The target is a VOC domain-containing protein from a Poribacteria bacterium.

Target sequence: MEASLWNIGIKVEDLDAEISFFEELGGKLLSRGSRIREDGDHPHALLEFGGTRLFLTPKPVFQDALDHLLMPGLTHAVFEVDDLDEAYQRLTALGTEVLLAPVEISTDFGSRRISFYRSPNGLVFEVMQILESKV

Starting nanobody binder, numbered sequentially along the chain: QVQLVESGGGLVQAEGSLRLSCLVSGDYFIYNPLGWYRQAPGKQREFVARINTLGRTKYADSVRGRFTISKDNSKKTLYLQMGSLQPEDTAVYYCRLYSYDGYWGQGTQVTVSS

In silico complex, binder last:
Amino acid sequence: MEASLWNIGIKVEDLDAEISFFEELGGKLLSRGSRIREDGDHPHALLEFGGTRLFLTPKPVFQDALDHLLMPGLTHAVFEVDDLDEAYQRLTALGTEVLLAPVEISTDFGSRRISFYRSPNGLVFEVMQILESKV
Amino acid sequence: QVQLVESGGGLVQAEGSLRLSCLVSGDYFIYNPLGWYRQAPGKQREFVARINTLGRTKYADSVRGRFTISKDNSKKTLYLQMGSLQPEDTAVYYCRLYSYDGYWGQGTQVTVSS
């Protein structure tokens, strides 16, 4: 399975403050949006900094599938693959827990298929397939 | 599209039992975690139980030992076996599919009389 790191996920307490902090360090805001959900708005930002992308949100989408509350900080790595269905089949054959099964989403920075997993050893990670990029 | 339909609620005396069912239409039943939540009048919806994609379960402290979550993949049905029911268990019970969009059933009323 060939994969490349696309971004790092980060839980933040104050999204605006964290965006401003990284912009002062020379980070570039690539995109900003919010997903409306039943429990309210789930805002997010995508930044470019340090040779990679940082995805910031106060409400990670996979939080409710975990047995513990995520603290502010790094939450997961996000790996891009060419074929998410093949990746899903391989991961499940290895006994990997699925936190969120593959689903197509549209975001302010493009469309993609995303999925979230926990390894047998406890590592949370996302695997996704880009369908259309706007950034 | 995914629909979740709860059934099995009703009126029961304290110390009684009920079994709730949630029929899940669509393709996501096997591939996502599933759970039960409940909402009493005037309170926020609260977690009751979850079963993950590997079959492992978690329960709220208030129901541990009294409730059992299970699923039947061939019937695409999630269950909640509730025993030793108490008046504080009175609520509308919702099933949940843990997906990106977060699908919920419309709820089934459970009323426990003293």
């Amino acid at each position: 399975m060939e994969a490349s790191l696309w971004n790092i996920g980060i839980k933040v307490e104050d999204l605006d403050a964290e965006i401003s902090f990284f912009e002062e360090l020379g980070g570039k805001l690539l995109s900003r949006g919010s997903r409306i959900r039943e429990d309210g708005d789930h805002p997010h930002a995508l930044l470019e900094f340090g040779g990679t992308r940082l995805f910031l949100t106060p409400k990670p989408v996979f939080q409710d599938a975990l047995d513990h509350l995520l603290m502010p900080g790094l939450t997961h790595a996000v790996f891009e693959v060419d074929d998410l269905d093949e990746a899903y089949q391989r991961l499940t054959a290895l006994g990997t827990e699925v936190l969120l099964a593959p689903v197509e989403i549209s975001t302010d920075f493009g469309s993609r298929r995303i999925s979230f997993y926990r390894s047998p050893n406890g590592l949370v990670f996302e695997v996704m397939q880009i369908l259309e990029s706007k950034v | 599209q995914v629909q979740l339909v709860e059934s099995g609620g009703g009126l029961v005396q304290a110390e009684g039992s009920l079994r709730l069912s949630c029929l899940v239409s669509g393709d996501y039943f096997i591939y996502n975690p599933l759970g039960w939540y409940r909402q009493a009048p005037g309170k926020q919806r609260e977690f009751v139980a979850r079963i993950n994609t590997l079959g492992r379960t978690k329960y709220a402290d208030s129901v541990r030992g009294r409730f059992t979550i299970s699923k039947d993949n061939s019937k695409k049905t999630l269950y909640l076996q509730m025993g030793s029911l108490q008046p504080e268990d009175t609520a509308v019970y919702y099933c949940r599919l843990y997906s990106y969009d977060g699908y919920w059933g419309q709820g089934t009323q459970v009323t426990v009389s003293s």

All structures and binding outcomes here are computed predictions, and none has been tested experimentally.

The binder's Tyr31, in CDR1, rests against target Tyr88, while its Thr53, in CDR2, packs on target Val98 and hydrogen-bonds to that residue's backbone. Is Y31G+T53S affinity-enhancing, affinity-reducing or neutral? It is predicted to be neutral, so the starting design remains the parent. Ser53 keeps threonine's contacts, suggesting that the methyl group is dispensable. Gly31 only grazes the target, and the binder's Tyr100 gains contacts that may compensate.

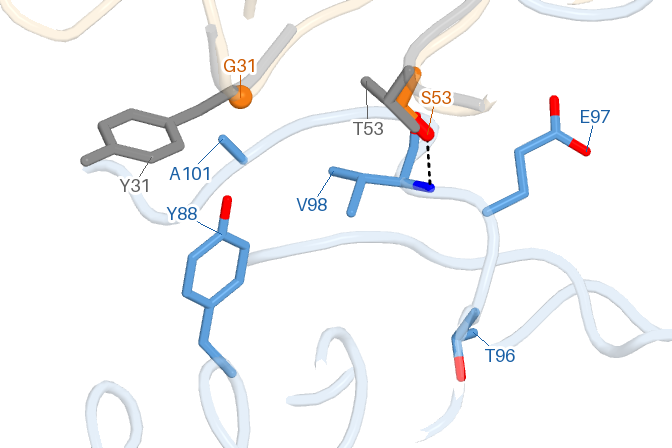
Y31G+T53S near target Tyr88 and Val98, with old side chains gray, new ones orange and target residues blue. The close-ups each come from a single predicted structure, whose polar contacts are dashed; the text follows the consensus of the predictions, so the two can differ.

Does Y31F, which removes only the hydroxyl from the binder ring lying against target Tyr88, affect binding? It seems to: predicted binding weakens. Phe31 makes only glancing contact with the target. Glycine was tolerated in the previous variant, so lost packing alone does not explain this, and a poorly buried nonpolar ring may carry its own cost.

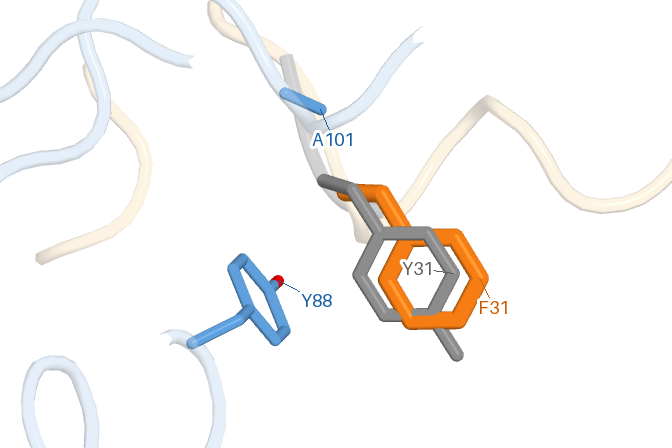
Y31F beside target Tyr88 and Ala101.

In CDR3, the binder's Tyr98 lies against Asp64 and Ala65 in a target helix. Is complex formation favored or disfavored by Y98A? It is strongly disfavored in the prediction, which finds no reliable binding arrangement. Alanine's methyl group probably cannot cover the surface that the aromatic ring did.

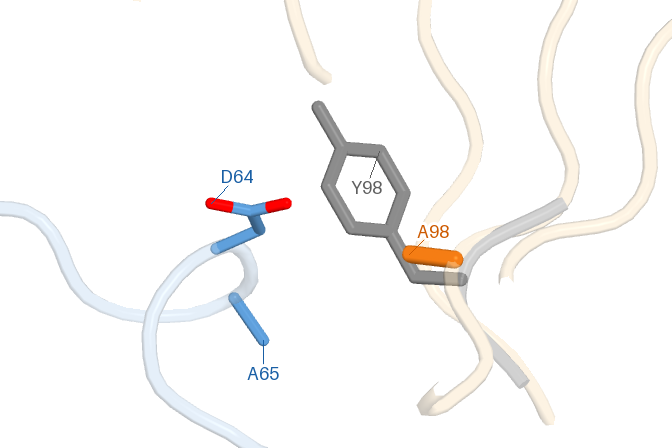
Y98A laid onto the parent's pose, beside target Asp64 and Ala65.

The binder's Tyr100, also in CDR3, packs against target Arg35, Val61, Val103, Ile105 and Ile114, and its backbone hydrogen-bonds to Arg37. The neighboring Asp101 just brushes that arginine. With Y100D+D101S, would the binder hold on more firmly? No, far less firmly according to the model, which cannot place it with confidence. A short, charged side chain in a largely hydrophobic pocket is the likely problem, though the substitutions are not separated.

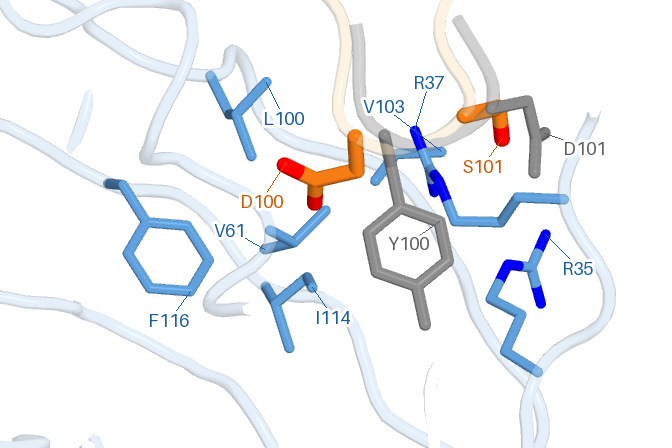
Y100D+D101S laid onto the parent's pose, near target Arg35, Arg37, Val61, Val103 and Ile114.

In the binder's CDR2, Thr53 bonds to the backbone of target Val98, and Leu54 leans on target Glu97. Is binding preserved in T53F+L54R? No, predicted binding falls sharply, with no dependable pose. Phenylalanine has no side-chain group to bond with the strand, and either bulky newcomer could crowd it. Any attraction between arginine and Glu97 appears insufficient.

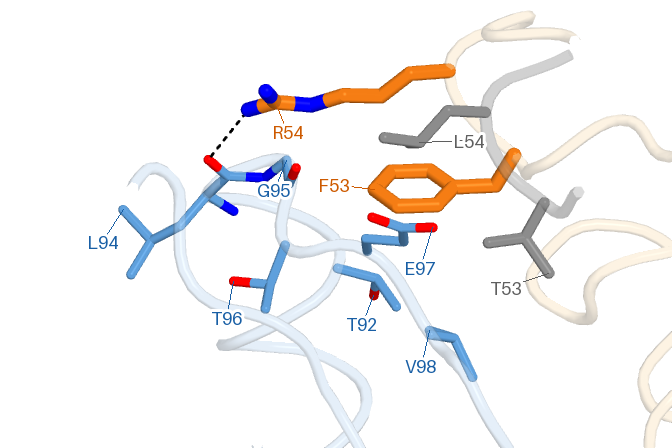
T53F+L54R near target Thr96, Glu97 and Val98.

How does Y98R+D101A compare with the parent, whose Tyr98 covers target Asp64 and Ala65 and whose Asp101 skims target Arg37? It is predicted to do far worse, and its placement is uncertain. Arginine might seem a good partner for Asp64, but it probably cannot replace a broad aromatic face. Losing Asp101 may also contribute.

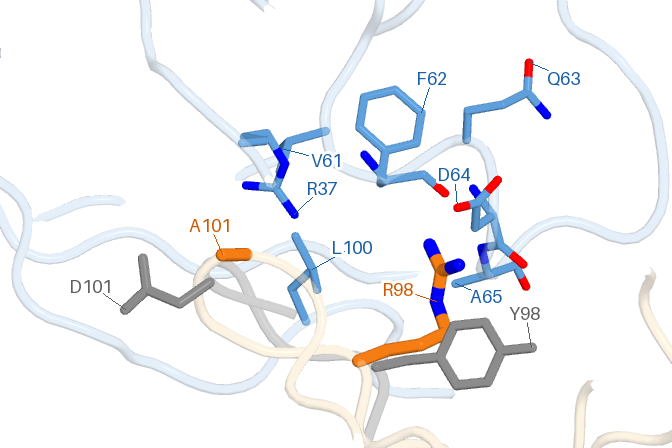
Y98R+D101A laid onto the parent's pose, near target Arg37, Asp64 and Ala65.

The binder's Arg96, in CDR3, forms a salt bridge with target Asp64, and its Tyr100 fills the pocket around target Val103. Would you class R96N+Y100D as enhancing, reducing or neutral? It greatly reduces predicted affinity, and no convincing complex emerges. The variant gives up both a charge pair and hydrophobic packing. Since the other Y100D variant also fares badly, this says little about Arg96 alone.

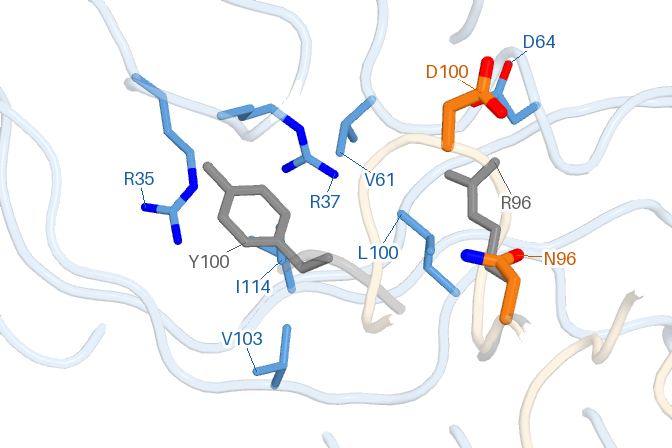
R96N+Y100D laid onto the parent's pose, near target Asp64, Val61, Val103 and Ile114.

Does binding change with Y31N, which replaces the binder's ring against target Tyr88 with a small amide? It seems to: predicted binding improves, and this variant becomes the parent. Asn31 still packs against Tyr88 and now also hydrogen-bonds to it. That bond, absent with tyrosine, phenylalanine and glycine, plausibly explains the gain.

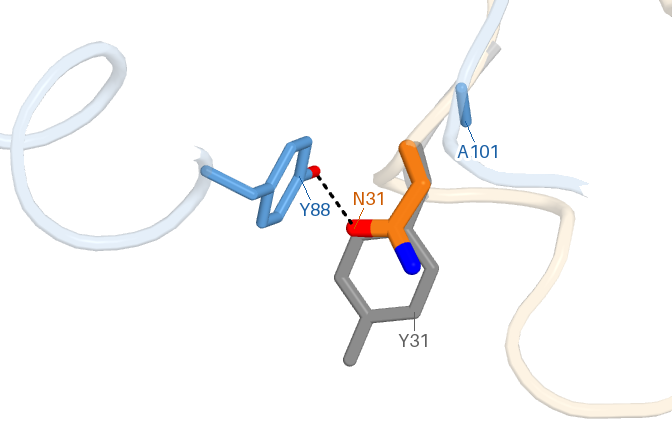
Y31N beside target Tyr88 and Ala101.

The binder's Lys58, in CDR2, rests on target Asp67, while its Ser99, in CDR3, scarcely reaches target Leu100. Does K58E+S99V favor or disfavor the complex? It is predicted to disfavor it strongly. Glu58 still lies against Asp67, bringing negative charges together, and the binder's Arg50 loses its salt bridge to that aspartate. Val99 remains marginal, so the charge reversal is the likelier cause, although it is not isolated.

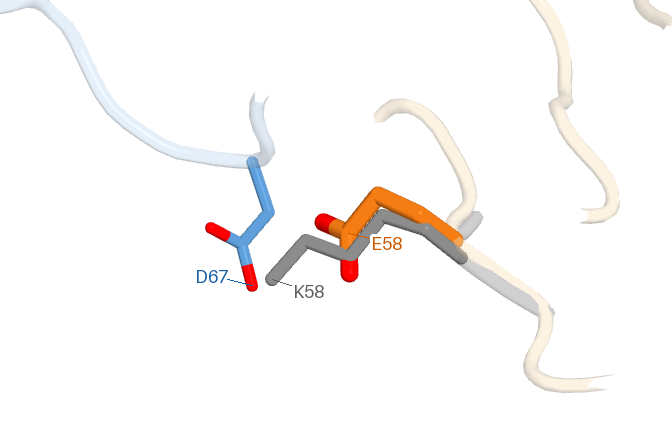
K58E beside target Asp67.

In CDR1, the binder's Asn32 hydrogen-bonds to the backbone of target Ala101. Would N32F give a firmer grip? No, the predicted grip is much weaker, with no trustworthy pose. A phenyl ring cannot make the amide's hydrogen bond and may be too large to fit beside this loop.

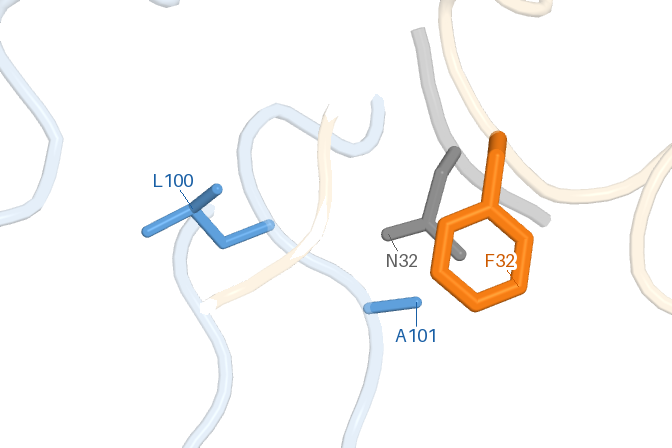
N32F beside target Leu100 and Ala101.

The parent's Leu54 contacts target Gly95 and Glu97, and its Tyr100 occupies the hydrophobic pocket. Does binding survive L54N+Y100V? No, it is predicted to drop steeply, and the binder has no clear placement. Valine is nonpolar but probably too short to span the pocket, while asparagine gives up leucine's nonpolar surface. Either could be responsible.

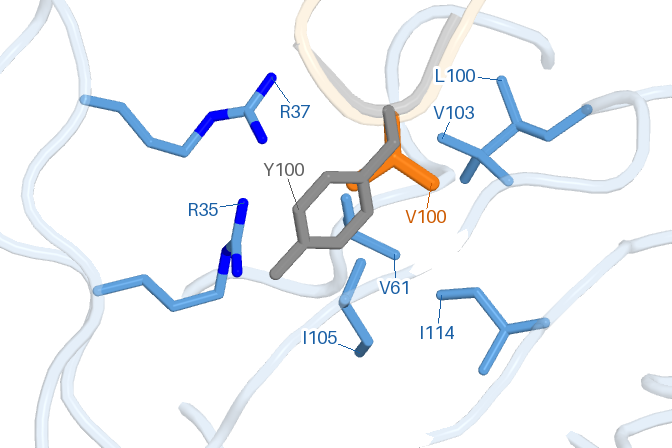
Y100V near target Arg35, Val61, Val103, Ile105 and Ile114.

The binder's Arg50, in CDR2, hydrogen-bonds to the backbones of target Asp64 and Leu66 and forms a salt bridge with Asp67. The backbone of its Asp101 bonds to target Arg37 in this parent. How does R50K+D101S measure up? It is expected to underperform the parent. Lys50 still bonds to the target backbone but misses the salt bridge, and Ser101 hardly reaches Arg37. Arginine's branched tip may be needed to engage backbone and carboxylate together, though both losses could matter.

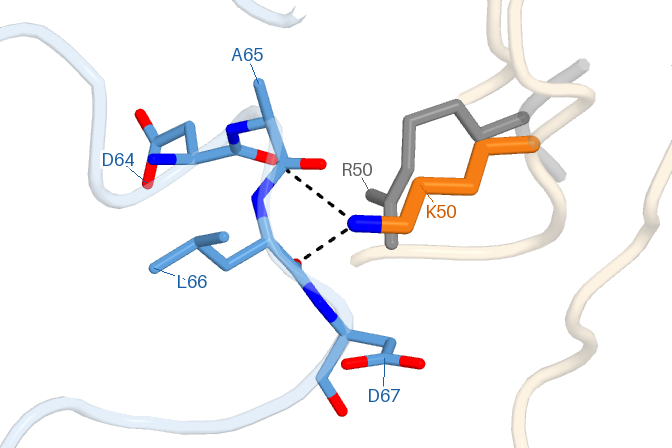
R50K beside target Asp64, Ala65, Leu66 and Asp67.

The binder's Thr53 holds the backbone of target Val98, and its Tyr98 covers target Asp64 and Ala65. Does T53N+Y98W raise affinity, lower it or leave it alone? It raises predicted affinity, and both substitutions pass into the new parent. Asn53 bonds to the backbones of target Thr96 and Val98, as suits an amide beside an exposed strand edge. Trp98 packs on target Ala65 and Leu100 and makes a backbone hydrogen bond with Ala101. CDR1 also rearranges, with the binder's Asn32 bonding to target Tyr88 instead of Ala101, so neither substitution can take sole credit.

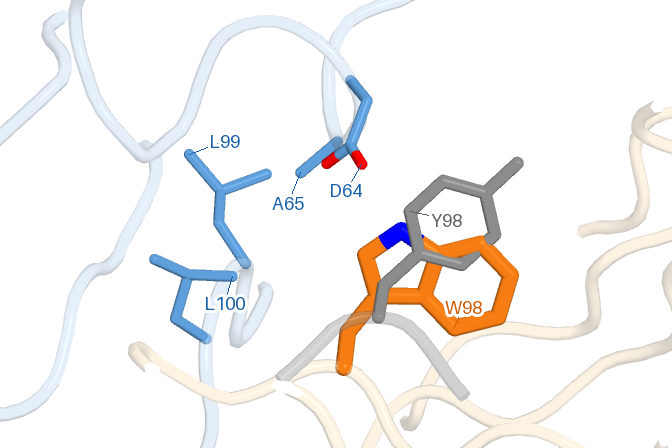
Y98W near target Asp64, Ala65, Leu99 and Leu100.

The binder's Pro33, in CDR1, now sits against target Val98, and its Leu54 against target Gly95 and Glu97. Does P33I+L54Q make a difference? It seems to: predicted binding weakens greatly, and the pose becomes unreliable. Proline may hold the loop in shape, and glutamine may be a poor stand-in for leucine's packing, but their effects cannot be told apart.

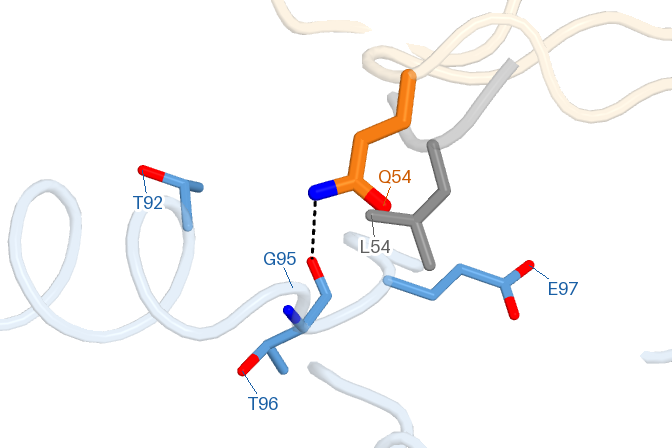
L54Q near target Gly95, Thr96 and Glu97.

In this parent, Asn31 packs on target Thr92 and bonds through its backbone to target Tyr88. Is complex formation helped or hindered by N31I? The prediction is that it is hindered. Ile31 makes no lasting contact, and the binder's Asn32 loses its hold on target Tyr88 and Ala101. As with phenylalanine, a sizable nonpolar side chain seems ill suited here.

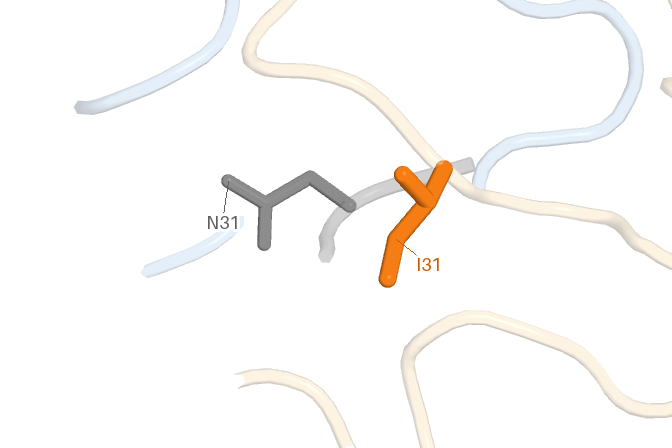
N31I, with the parent laid onto the variant's pose and no target residue close enough to draw.

The binder's Tyr100 still fills its pocket, and its Asp101 now forms salt bridges with target Arg35 and Arg37. Would Y100R+D101T hold the target more tightly? No, far less tightly in the model, which settles on no convincing arrangement. The pair removes a negative charge and adds a positive one beside the target's arginines, so repulsion probably compounds the loss of the ring.

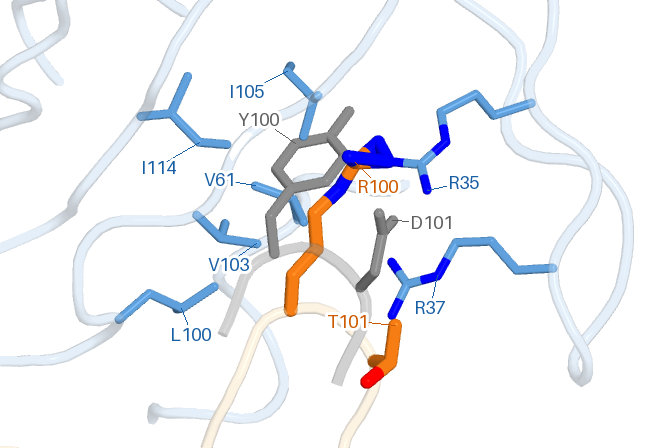
Y100R+D101T near target Arg35, Arg37, Val61, Val103 and Ile114.

Is binding maintained when L54I swaps the binder's leucine, lying on target Gly95 and Glu97, for its isomer? No, predicted binding is reduced. Ile54 touches the same residues, so local contacts do not explain it. Its branching may shift the binder: Arg56 gains a salt bridge to target Glu97 but nears the like-charged target Arg118, and Arg45 loses its salt bridge to target Glu38.

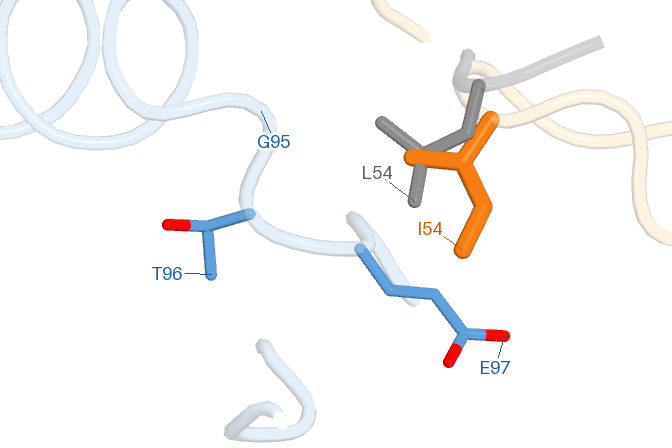
L54I beside target Gly95, Thr96 and Glu97.

The binder's Phe29, in CDR1, has no consistent target contact, while its Trp98 packs on target Ala65 and Leu100 and bonds to the Ala101 backbone. How does F29S+W98Y compare with the parent? It is predicted to outperform it, and both substitutions are kept. Ser29 hydrogen-bonds to target Tyr88, and the restored Tyr98 again covers Asp64 and Ala65. The binder's Asn31 and Asn32 recover their earlier bonds to target Tyr88 and the Ala101 backbone. This polar network may explain the gain, though neither substitution is tested alone.

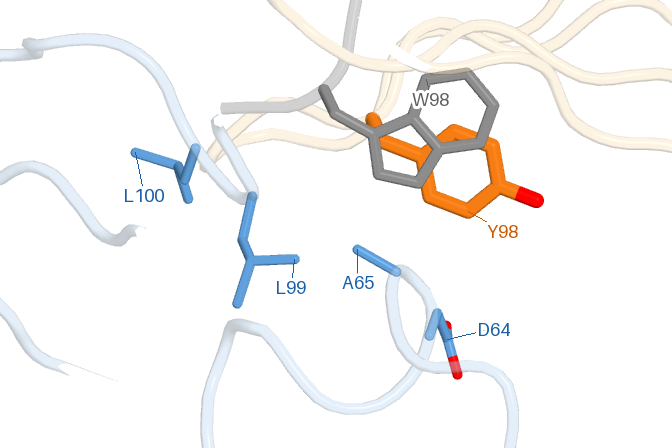
W98Y near target Asp64, Ala65, Leu99 and Leu100.

That variant is the best overall. It differs from the start by F29S+Y31N+T53N and is predicted to bind far better, with a confidently modelled interface.

Final sequence: QVQLVESGGGLVQAEGSLRLSCLVSGDYSINNPLGWYRQAPGKQREFVARINNLGRTKYADSVRGRFTISKDNSKKTLYLQMGSLQPEDTAVYYCRLYSYDGYWGQGTQVTVSS

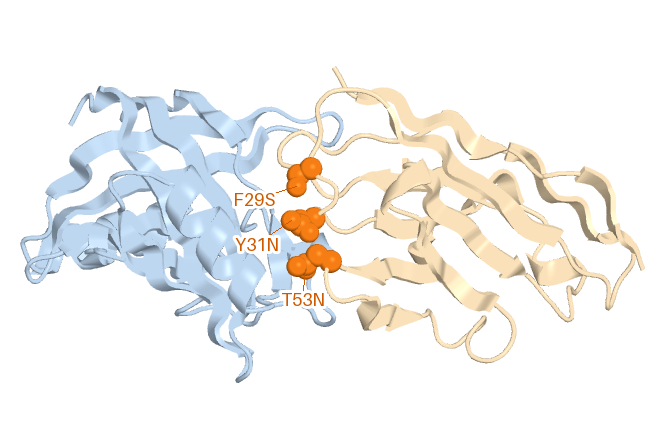
The final complex, with the target pale blue, the binder pale orange and side chains that differ from the start as orange spheres.

Against this target, the predictions favor aromatic anchors in CDR3 supported by compact hydrogen-bonding side chains in CDR1 and CDR2. The binder's Tyr100 fills the pocket lined by target Val61, Val103, Ile105 and Ile114, although it is only ever replaced alongside another residue. Binder position 98 needs a ring over target Ala65, with tyrosine in the best design and tryptophan also accommodated. The binder's Ser29 and Asn31 suit target Tyr88, its Asn32 the Ala101 backbone, and its Asn53 the backbone of Thr96 and Val98.

The predictions also favor keeping the binder's Leu54 and Pro33, its Arg50, Lys58 and Arg96 facing the acidic target Asp64 and Asp67, and its Asp101 near target Arg35 and Arg37, though of these only Leu54 is tested alone. They argue against small or charged replacements for the aromatic anchors, bulky nonpolar groups at binder positions 31, 32 and 53, and a negative charge beside target Asp67.